# Designing a minibinder for a pyruvate carboxyltransferase domain-containing protein

Target sequence: MTGLPMAFPLEGLPARVRIHEVGPRDGLQNEQATVPVEVKAEFIRRLAAAGLDTIEATSFVHPKWVPQLADAEELYPRLAGQVPDGVRLPVLVPNARGLERASALGAREVAVFASVTESFAKANLNRTVDEALEMFAPVVARARQEGMAVRGYLSMCFGDPWEGPVPVAQVVRVCRELAAMGCAELSLGDTIGVATPGHVHALLAALEEAGLSERRGGPRLAVHFHDTYGQALANTLAALRQGVTTVDASAGGLGGCPYAKSATGNLATEDLVWMLDGLGIETGVDLGRLVSTSLWMAERLGRPSPSRTVRALAGTEATASGTADAQQAPRTTRAPRTQHAQDSQDSPDLKEQ

Starting binder: MTGERKFEILLDLIEEWLEKGLLKAVRFINFDHPPLPPEGLVPVEYQFASDDPDDDEVQSVIVYFENEEILEKFKEEFEKLIKEEE

In silico complex, binder last:
Amino acid sequence: MTGLPMAFPLEGLPARVRIHEVGPRDGLQNEQATVPVEVKAEFIRRLAAAGLDTIEATSFVHPKWVPQLADAEELYPRLAGQVPDGVRLPVLVPNARGLERASALGAREVAVFASVTESFAKANLNRTVDEALEMFAPVVARARQEGMAVRGYLSMCFGDPWEGPVPVAQVVRVCRELAAMGCAELSLGDTIGVATPGHVHALLAALEEAGLSERRGGPRLAVHFHDTYGQALANTLAALRQGVTTVDASAGGLGGCPYAKSATGNLATEDLVWMLDGLGIETGVDLGRLVSTSLWMAERLGRPSPSRTVRALAGTEATASGTADAQQAPRTTRAPRTQHAQDSQDSPDLKEQ
Amino acid sequence: MTGERKFEILLDLIEEWLEKGLLKAVRFINFDHPPLPPEGLVPVEYQFASDDPDDDEVQSVIVYFENEEILEKFKEEFEKLIKEEE
Repeated sequence: MTGLPMAFPLEGLPARVRIHEVGPRDGLQNEQATVPVEVKAEFIRRLAAAGLDTIEATSFVHPKWVPQLADAEELYPRLAGQVPDGVRLPVLVPNARGLERASALGAREVAVFASVTESFAKANLNRTVDEALEMFAPVVARARQEGMAVRGYLSMCFGDPWEGPVPVAQVVRVCRELAAMGCAELSLGDTIGVATPGHVHALLAALEEAGLSERRGGPRLAVHFHDTYGQALANTLAALRQGVTTVDASAGGLGGCPYAKSATGNLATEDLVWMLDGLGIETGVDLGRLVSTSLWMAERLGRPSPSRTVRALAGTEATASGTADAQQAPRTTRAPRTQHAQDSQDSPDLKEQ
Repeated sequence: MTGERKFEILLDLIEEWLEKGLLKAVRFINFDHPPLPPEGLVPVEYQFASDDPDDDEVQSVIVYFENEEILEKFKEEFEKLIKEEE
């Protein structure tokens, strides 16, 4: 659709947003179908060609725990020379062992992850919140000593499935600890997708008051919303109004639990780009190329993209191809038409896993 | 027996019980995508260590049942399978 969305800027929003693309790591890690390393490398190349300059490439987690990402040592070296210089390829490290593996491959950006809640820290790390922070402190120190940039993810910032409500003050405390150990960027996770715009405002206001924002000389803040209850775009707009300029998103809306039919997953990068284009905010992303990339990946995963933008634009292309008469035949450069995860021990009809 | 082997045994038991319709849900915990808890089901949580003593990463699995009686039978069968392998 030529000329859409029309741009109508709002005052008080940033002129540019950096999209932290998590599709290749977060988006793929729980996919049941094993995605070949060649397909992952091509996915990352296509994402970079679409204009994404920060692409979370993989994770150095234990191969048995996340089989989809067991190819990290093969994938990461393949990316050299395949993406433009200046494309950042951060990787997740779960502990000192993971950092050693990432360092051996020349990683320059790593991410660690904390939980705001005791229940999730126990389940995810077999640690209390404070024990996890103690474990990550030397990991962050080592990464920084080696010249790496470090991102701290915070899970459960807006609610926890075991504990329910999560106090804003607890999120502020964990952010302070991660900043103090040397995380230059903090990603505020709505891990179960329960955040609403007022909650996002309150948390960011509390972080600002605590000096934990870039404009206060603190860490850069990013937001990592899941769309479980359809709030991710509204929450992102609320975050932008509060001065956040980095937004985590997943191409095609990859991620979440594929076993449950609930709409749990990352904010779709295409849905985000549509909104940001309508606000006149620069992203560097070519939406047509991004949609084509997500359709390409959806075919390899054997399931349609959950992104509403991908679905709408694919339907528009199909309609134009199938029903347009010769007078209406486009002279346009339409987007081309056009993968695993968790191999999925919790589905009896899976072939591999 | 190793933690990774116990994990494999649990996965085999989960697959069997899913085929029989005895499980209601299974959740694998990882650092950015914890499952939403199913309403009205009773959970059991298992946690497994790496075989590498220098790798402190763990894997948690939550299994959901209709009631406590079914849950206890699953726990008993898992322990039996562990003992038989030992």

None of these binders was made or assayed, so all structures and binding effects are predictions.

## Helix 1 and the strands

The first mutant combined I14R and E19M in binder helix 1, where neither residue had steady target contact. Against the starting design, the initial reference, predicted binding was far weaker. No reliable pose emerged. The lost contacts could not be traced to either position, though replacing hydrophobic I14 may have disturbed the fold.

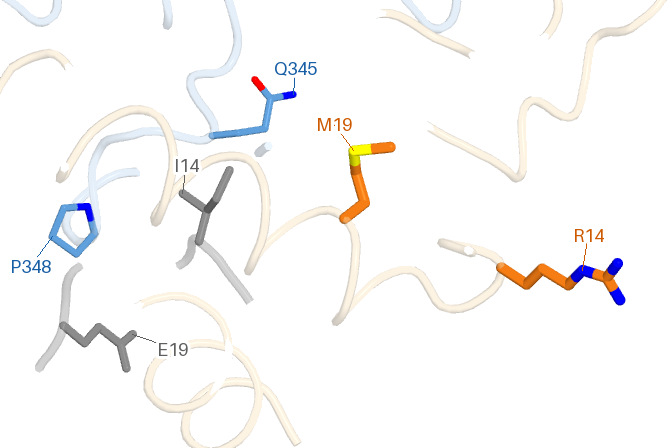
I14R and E19M laid onto the earlier pose with target Q345 and P348, with old side chains gray, new ones orange and target residues blue. In every panel, a dashed line is a polar contact in that particular model; a bond that most other predictions lack is treated as absent in the text.

The next mutant carried L11H, I14Q, V26H and V58F. Binder L11 and I14 lacked steady contacts, V26 grazed target Y259, and V58 lay against target L125 and N126. In short, binding was likely worse. F58 additionally reached target N124, but the pose shifted and binder N30 lost its hydrogen bonds to target Q29 and N30. Polar replacements for hydrophobic helix residues may again have been costly.

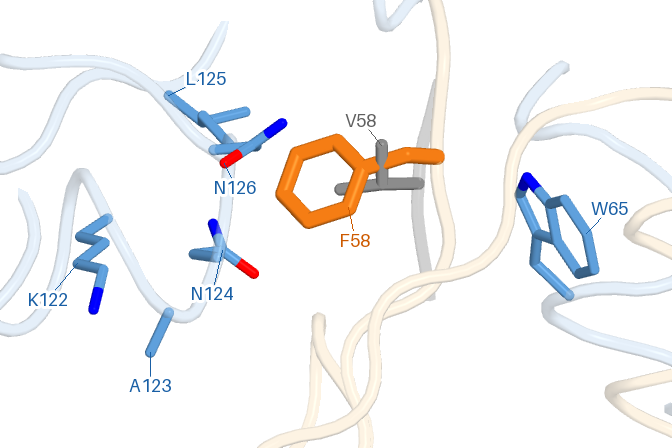
V58F with target W65 and K122 through N126.

## The loop after strand 1

F28L changed a strand 1 residue without steady contact, while F31H changed a loop ring that rested on target R25, L92 and F113. Computed binding came out about equal to the reference, which was kept. In a shifted pose, L28 met target Y259. H31 retained the packing on L92 and F113 and hydrogen-bonded to target R25 and Q29, suggesting that a polar ring also suited this mixed pocket.

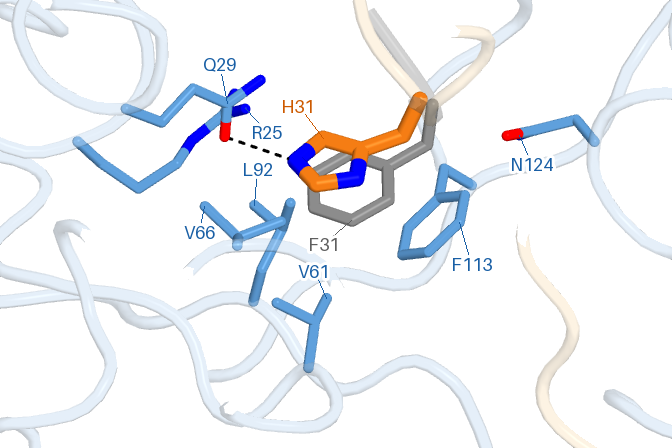
F31H with target R25, Q29, L92 and F113.

P34A and S60T came together. Binder P34 touched target F120, and S60, in strand 3, hydrogen-bonded to the backbone of target A123. Predicted binding strength grew, and this mutant became the reference. A34 still touched F120 and T60 kept the hydrogen bond, so the contacts did not explain the gain.

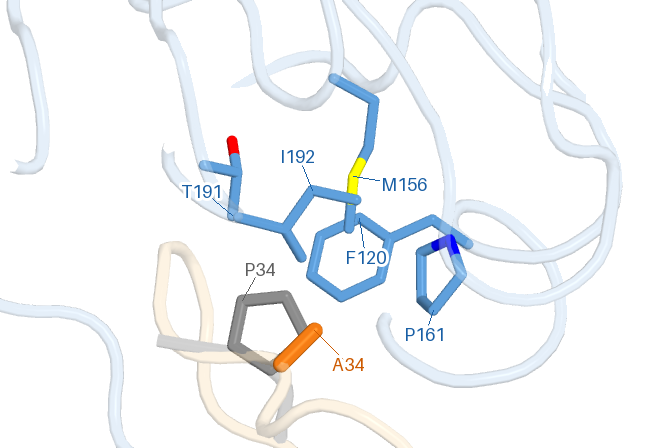
P34A with target F120, M156, P161, T191 and I192.

## Strand 2 and the surface around target W65

One mutant joined N30H, Q47S, D52S and E57R. Binder N30 hydrogen-bonded to target N30, Q47 to the target K122 backbone, and D52 formed a salt bridge with target R97. Binder E57 nestled among target V61, H62, W65 and P94. With the reference as baseline, these substitutions sharply lowered predicted affinity. H30 kept its bond, but both serines lost contact and the pose moved. R57 lay against target P94, F113 and L125, giving up hydrogen bonds to H62 and W65. Several anchors had probably failed together.

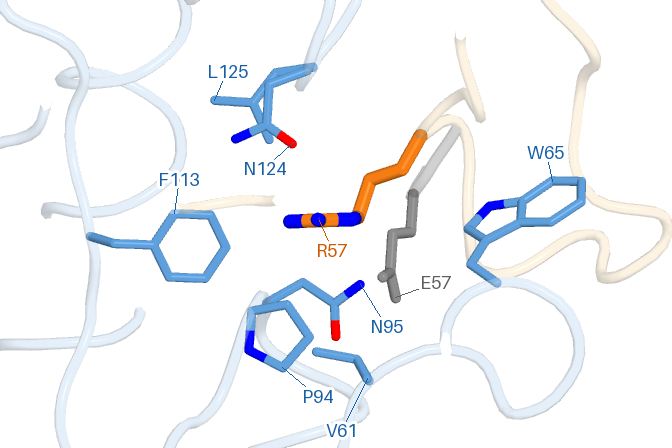
E57R with target V61, W65, P94, F113 and L125.

Q47S was also paired with F7R. Binder F7, in helix 1, leaned on target W65, while Q47 touched target N126 as well as K122. With both substitutions present, the modelled hold loosened. R7 still met W65, but S47 made no lasting contact, and the shifted pose broke the salt bridge from binder E8 to target K64. Serine was presumably too short to replace glutamine.

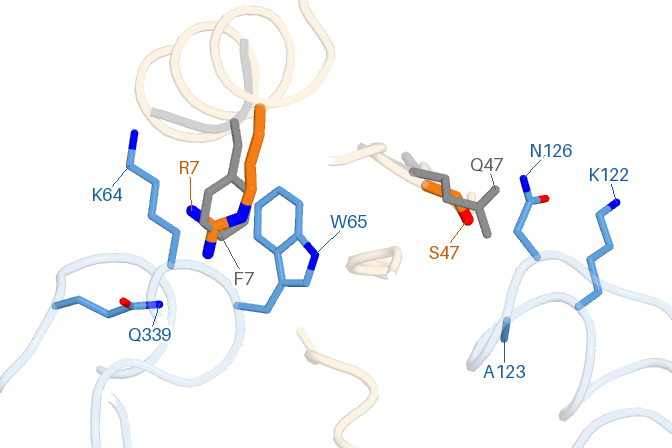
F7R and Q47S with target K64, W65, K122 and N126.

F48Q and V58I altered strand residues that rested on target W65 and on target L125 and N126, respectively. Versus the reference, predicted binding was much weaker, and no dependable pose was found. V58I was chemically mild, making the loss of an aromatic partner for W65 the likelier cause.

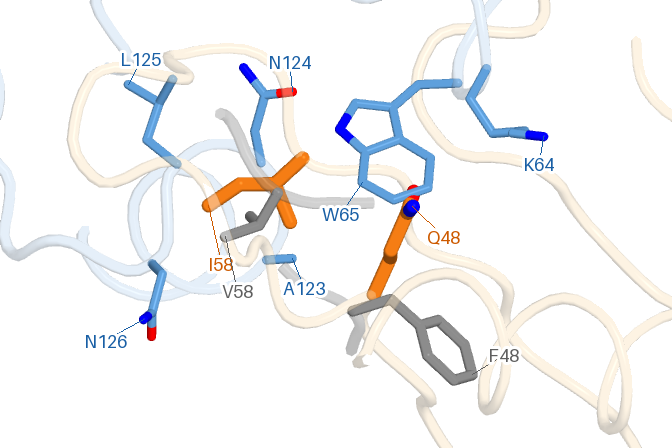
V58I and F48Q laid onto the earlier pose with target W65, L125 and N126.

E4I removed a helix 1 side chain that hydrogen-bonded to target H62 and touched K64, and Q47E put a charge at the target K122 contact. The short version was likely far worse binding, with the pose uncertain. Isoleucine could not supply that hydrogen bond, and glutamate lacked the amide hydrogens to donate one to a backbone carbonyl. Either could have mattered.

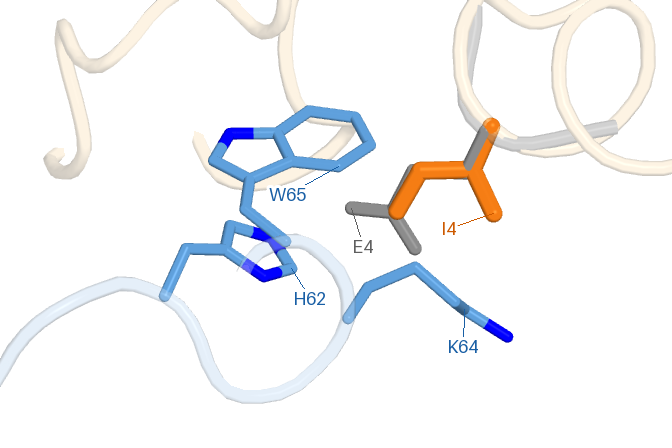
E4I laid onto the earlier pose with target H62, K64 and W65.

Q47E recurred alongside F7D, N30Q and D32V. Besides the contacts with target K122, W65 and N30, this mutant changed binder D32, which paired with target R25 but sat near the like charge of target D26. Computed binding came out far below the reference. Without a trustworthy pose, losing both an aromatic contact and a salt bridge was only a plausible explanation.

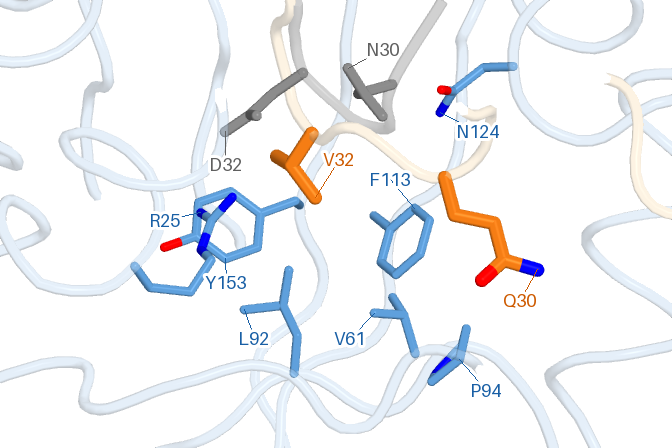
D32V and N30Q with target R25, L92, F113 and N124.

D32S and A34E changed the loop residues facing target R25 and F120, respectively. Predicted binding strength shrank. The pose shifted, with S32 only brushing target F120 and T191, and E34 brushing I192. The salt bridge was gone, and the relocated acid, beside a hydrophobic residue, apparently could not compensate.

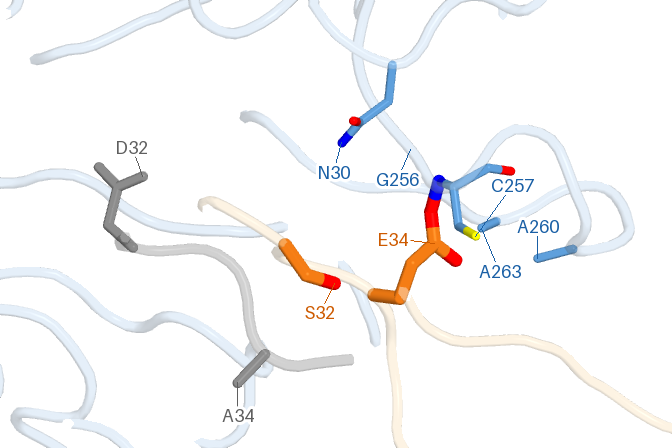
A34E and D32S, with the old binder laid onto the new pose, and target N30, G256, C257, A260 and A263.

K24F changed a strand 1 residue lacking steady contact, and F48K replaced the ring against target W65. Measured against the reference in the predictions, affinity fell steeply. No credible pose resulted. As with F48Q, a polar side chain probably served W65 poorly, although neither substitution was tried alone.

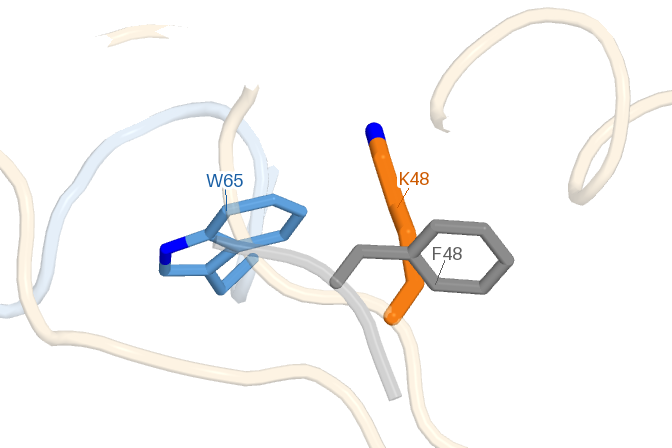
F48K with target W65.

## Strand 1 and the target loop around Y259

A25E, V26A and R27H rewrote part of strand 1, and H33N changed the following loop. Binder A25 and V26 had no steady contacts, R27 skimmed target S262, and H33 hydrogen-bonded to target N30. With these substitutions, the predicted hold tightened, and the mutant became the reference. E25 hydrogen-bonded to the target K261 backbone, A26 paired backbone to backbone with target Y259, H27 rested on A260, and N33 bonded to the G256 backbone. Binder L18 and F28 also met Y259. Broader engagement of this target loop probably helped, though no single substitution could be credited.

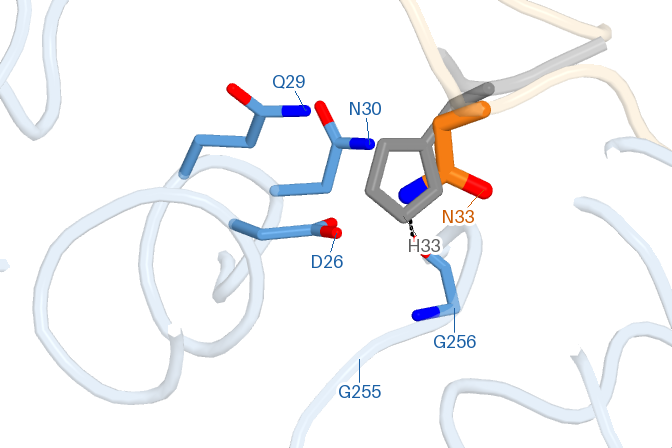
H33N with target D26, Q29, N30, G255 and G256.

A26R and F28L then changed two of the residues touching target Y259. Against the new reference, predicted binding was far weaker. R26 lost contact, L28 moved to target W162, and binder L18 and E25 lost contacts with the loop as the pose shifted. Since F28L had been tolerated in an earlier combination, the bulky arginine was the stronger suspect.

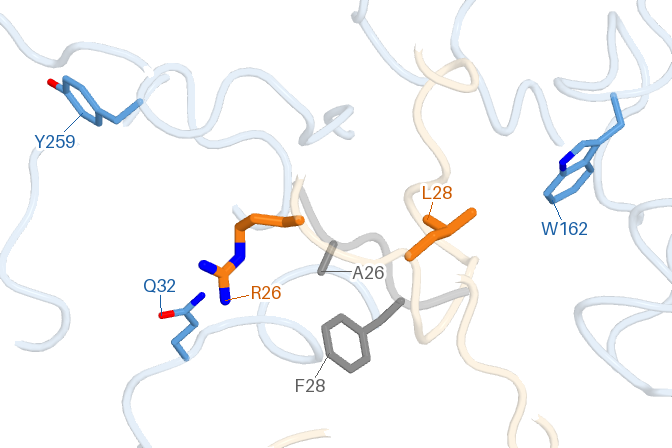
A26R and F28L with target Q32, W162 and Y259.

## The binder's loops and the strand 1 edge

D56S and E57D shortened the acids before strand 3. Binder D56 engaged target N95 and R127, and E57 touched target V61, H62 and P94. In brief, binding was likely unchanged, and the reference stood. S56 hydrogen-bonded to R127 in place of the salt bridge, while D57 kept the bond to the H62 backbone and also met target W65. Shorter polar groups apparently sufficed.

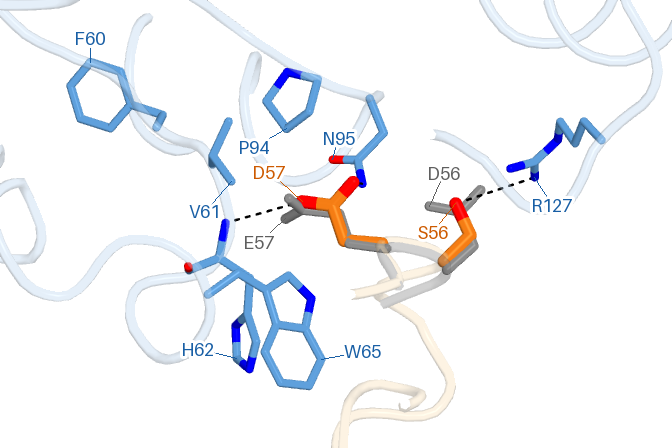
E57D and D56S with target H62, W65, N95 and R127.

E19K changed a helix residue without steady contact, and A26V restored valine beside target Y259. Modelled binding came out level with the reference, so neither was kept. K19 stayed clear of the target. V26 touched Y259 without the backbone hydrogen bond, suggesting that this bond was dispensable.

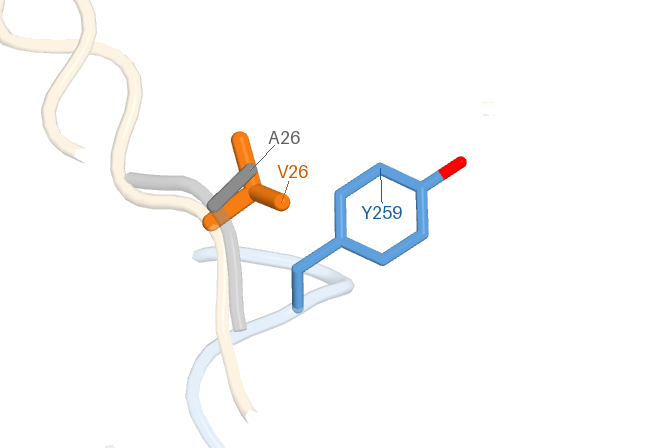
A26V with target Y259.

P35G replaced a loop proline lying on target C257, A260 and A263, while E45R reversed a strand 2 charge that had no steady contact. Predicted binding strength grew, and both were carried forward. G35 only grazed target P161, I192, S262 and A263, and R45 grazed A123 and W162. Binder A34 lost target F120, and E25 lost A260. The contacts offered no clear reason, though glycine may have let the loop settle.

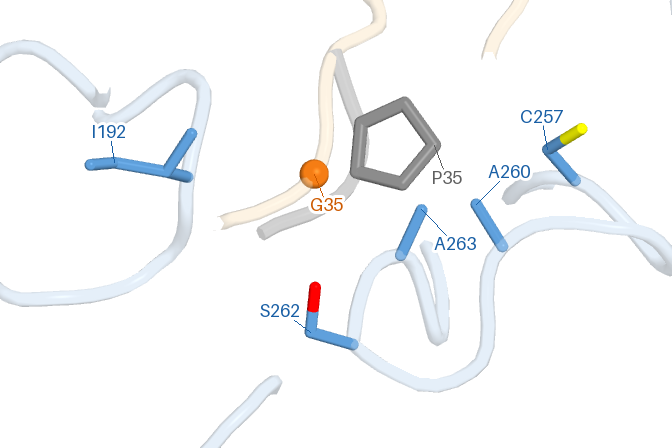
P35G with target I192, C257, A260, S262 and A263.

## The whole interface

The best design carried A25E, V26A, R27H, H33N, P34A, P35G, E45R and S60T. It had a confidently modelled interface and was predicted to bind far better than the start.

Final binder: MTGERKFEILLDLIEEWLEKGLLKEAHFINFDNAGLPPEGLVPVRYQFASDDPDDDEVQTVIVYFENEEILEKFKEEFEKLIKEEE

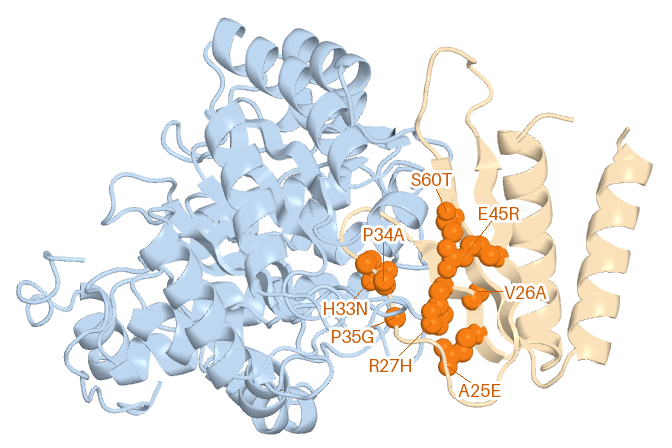
The final complex, with the target pale blue, the binder pale orange and side chains that differ from the start as orange spheres.

Although substitutions always came in groups, the predictions favored aromatic binder residues at 7 and 48 against target W65, and a ring at 31 against target L92 and F113. They favored binder E4 at target H62, D32 at R25, Q47 at the K122 backbone, and an acid at 57 near H62. Along target Y259 to K261, they preferred binder E25 and H27 flanking a small alanine or valine at 26. Small residues at binder positions 34 and 35 accompanied predicted gains, as did R45 and T60.

They disfavored combinations that put arginine at binder position 26 or 57, polar residues at 7, 14 or 48, or serine or glutamate at 47, and those that removed the acid at 4 or 32.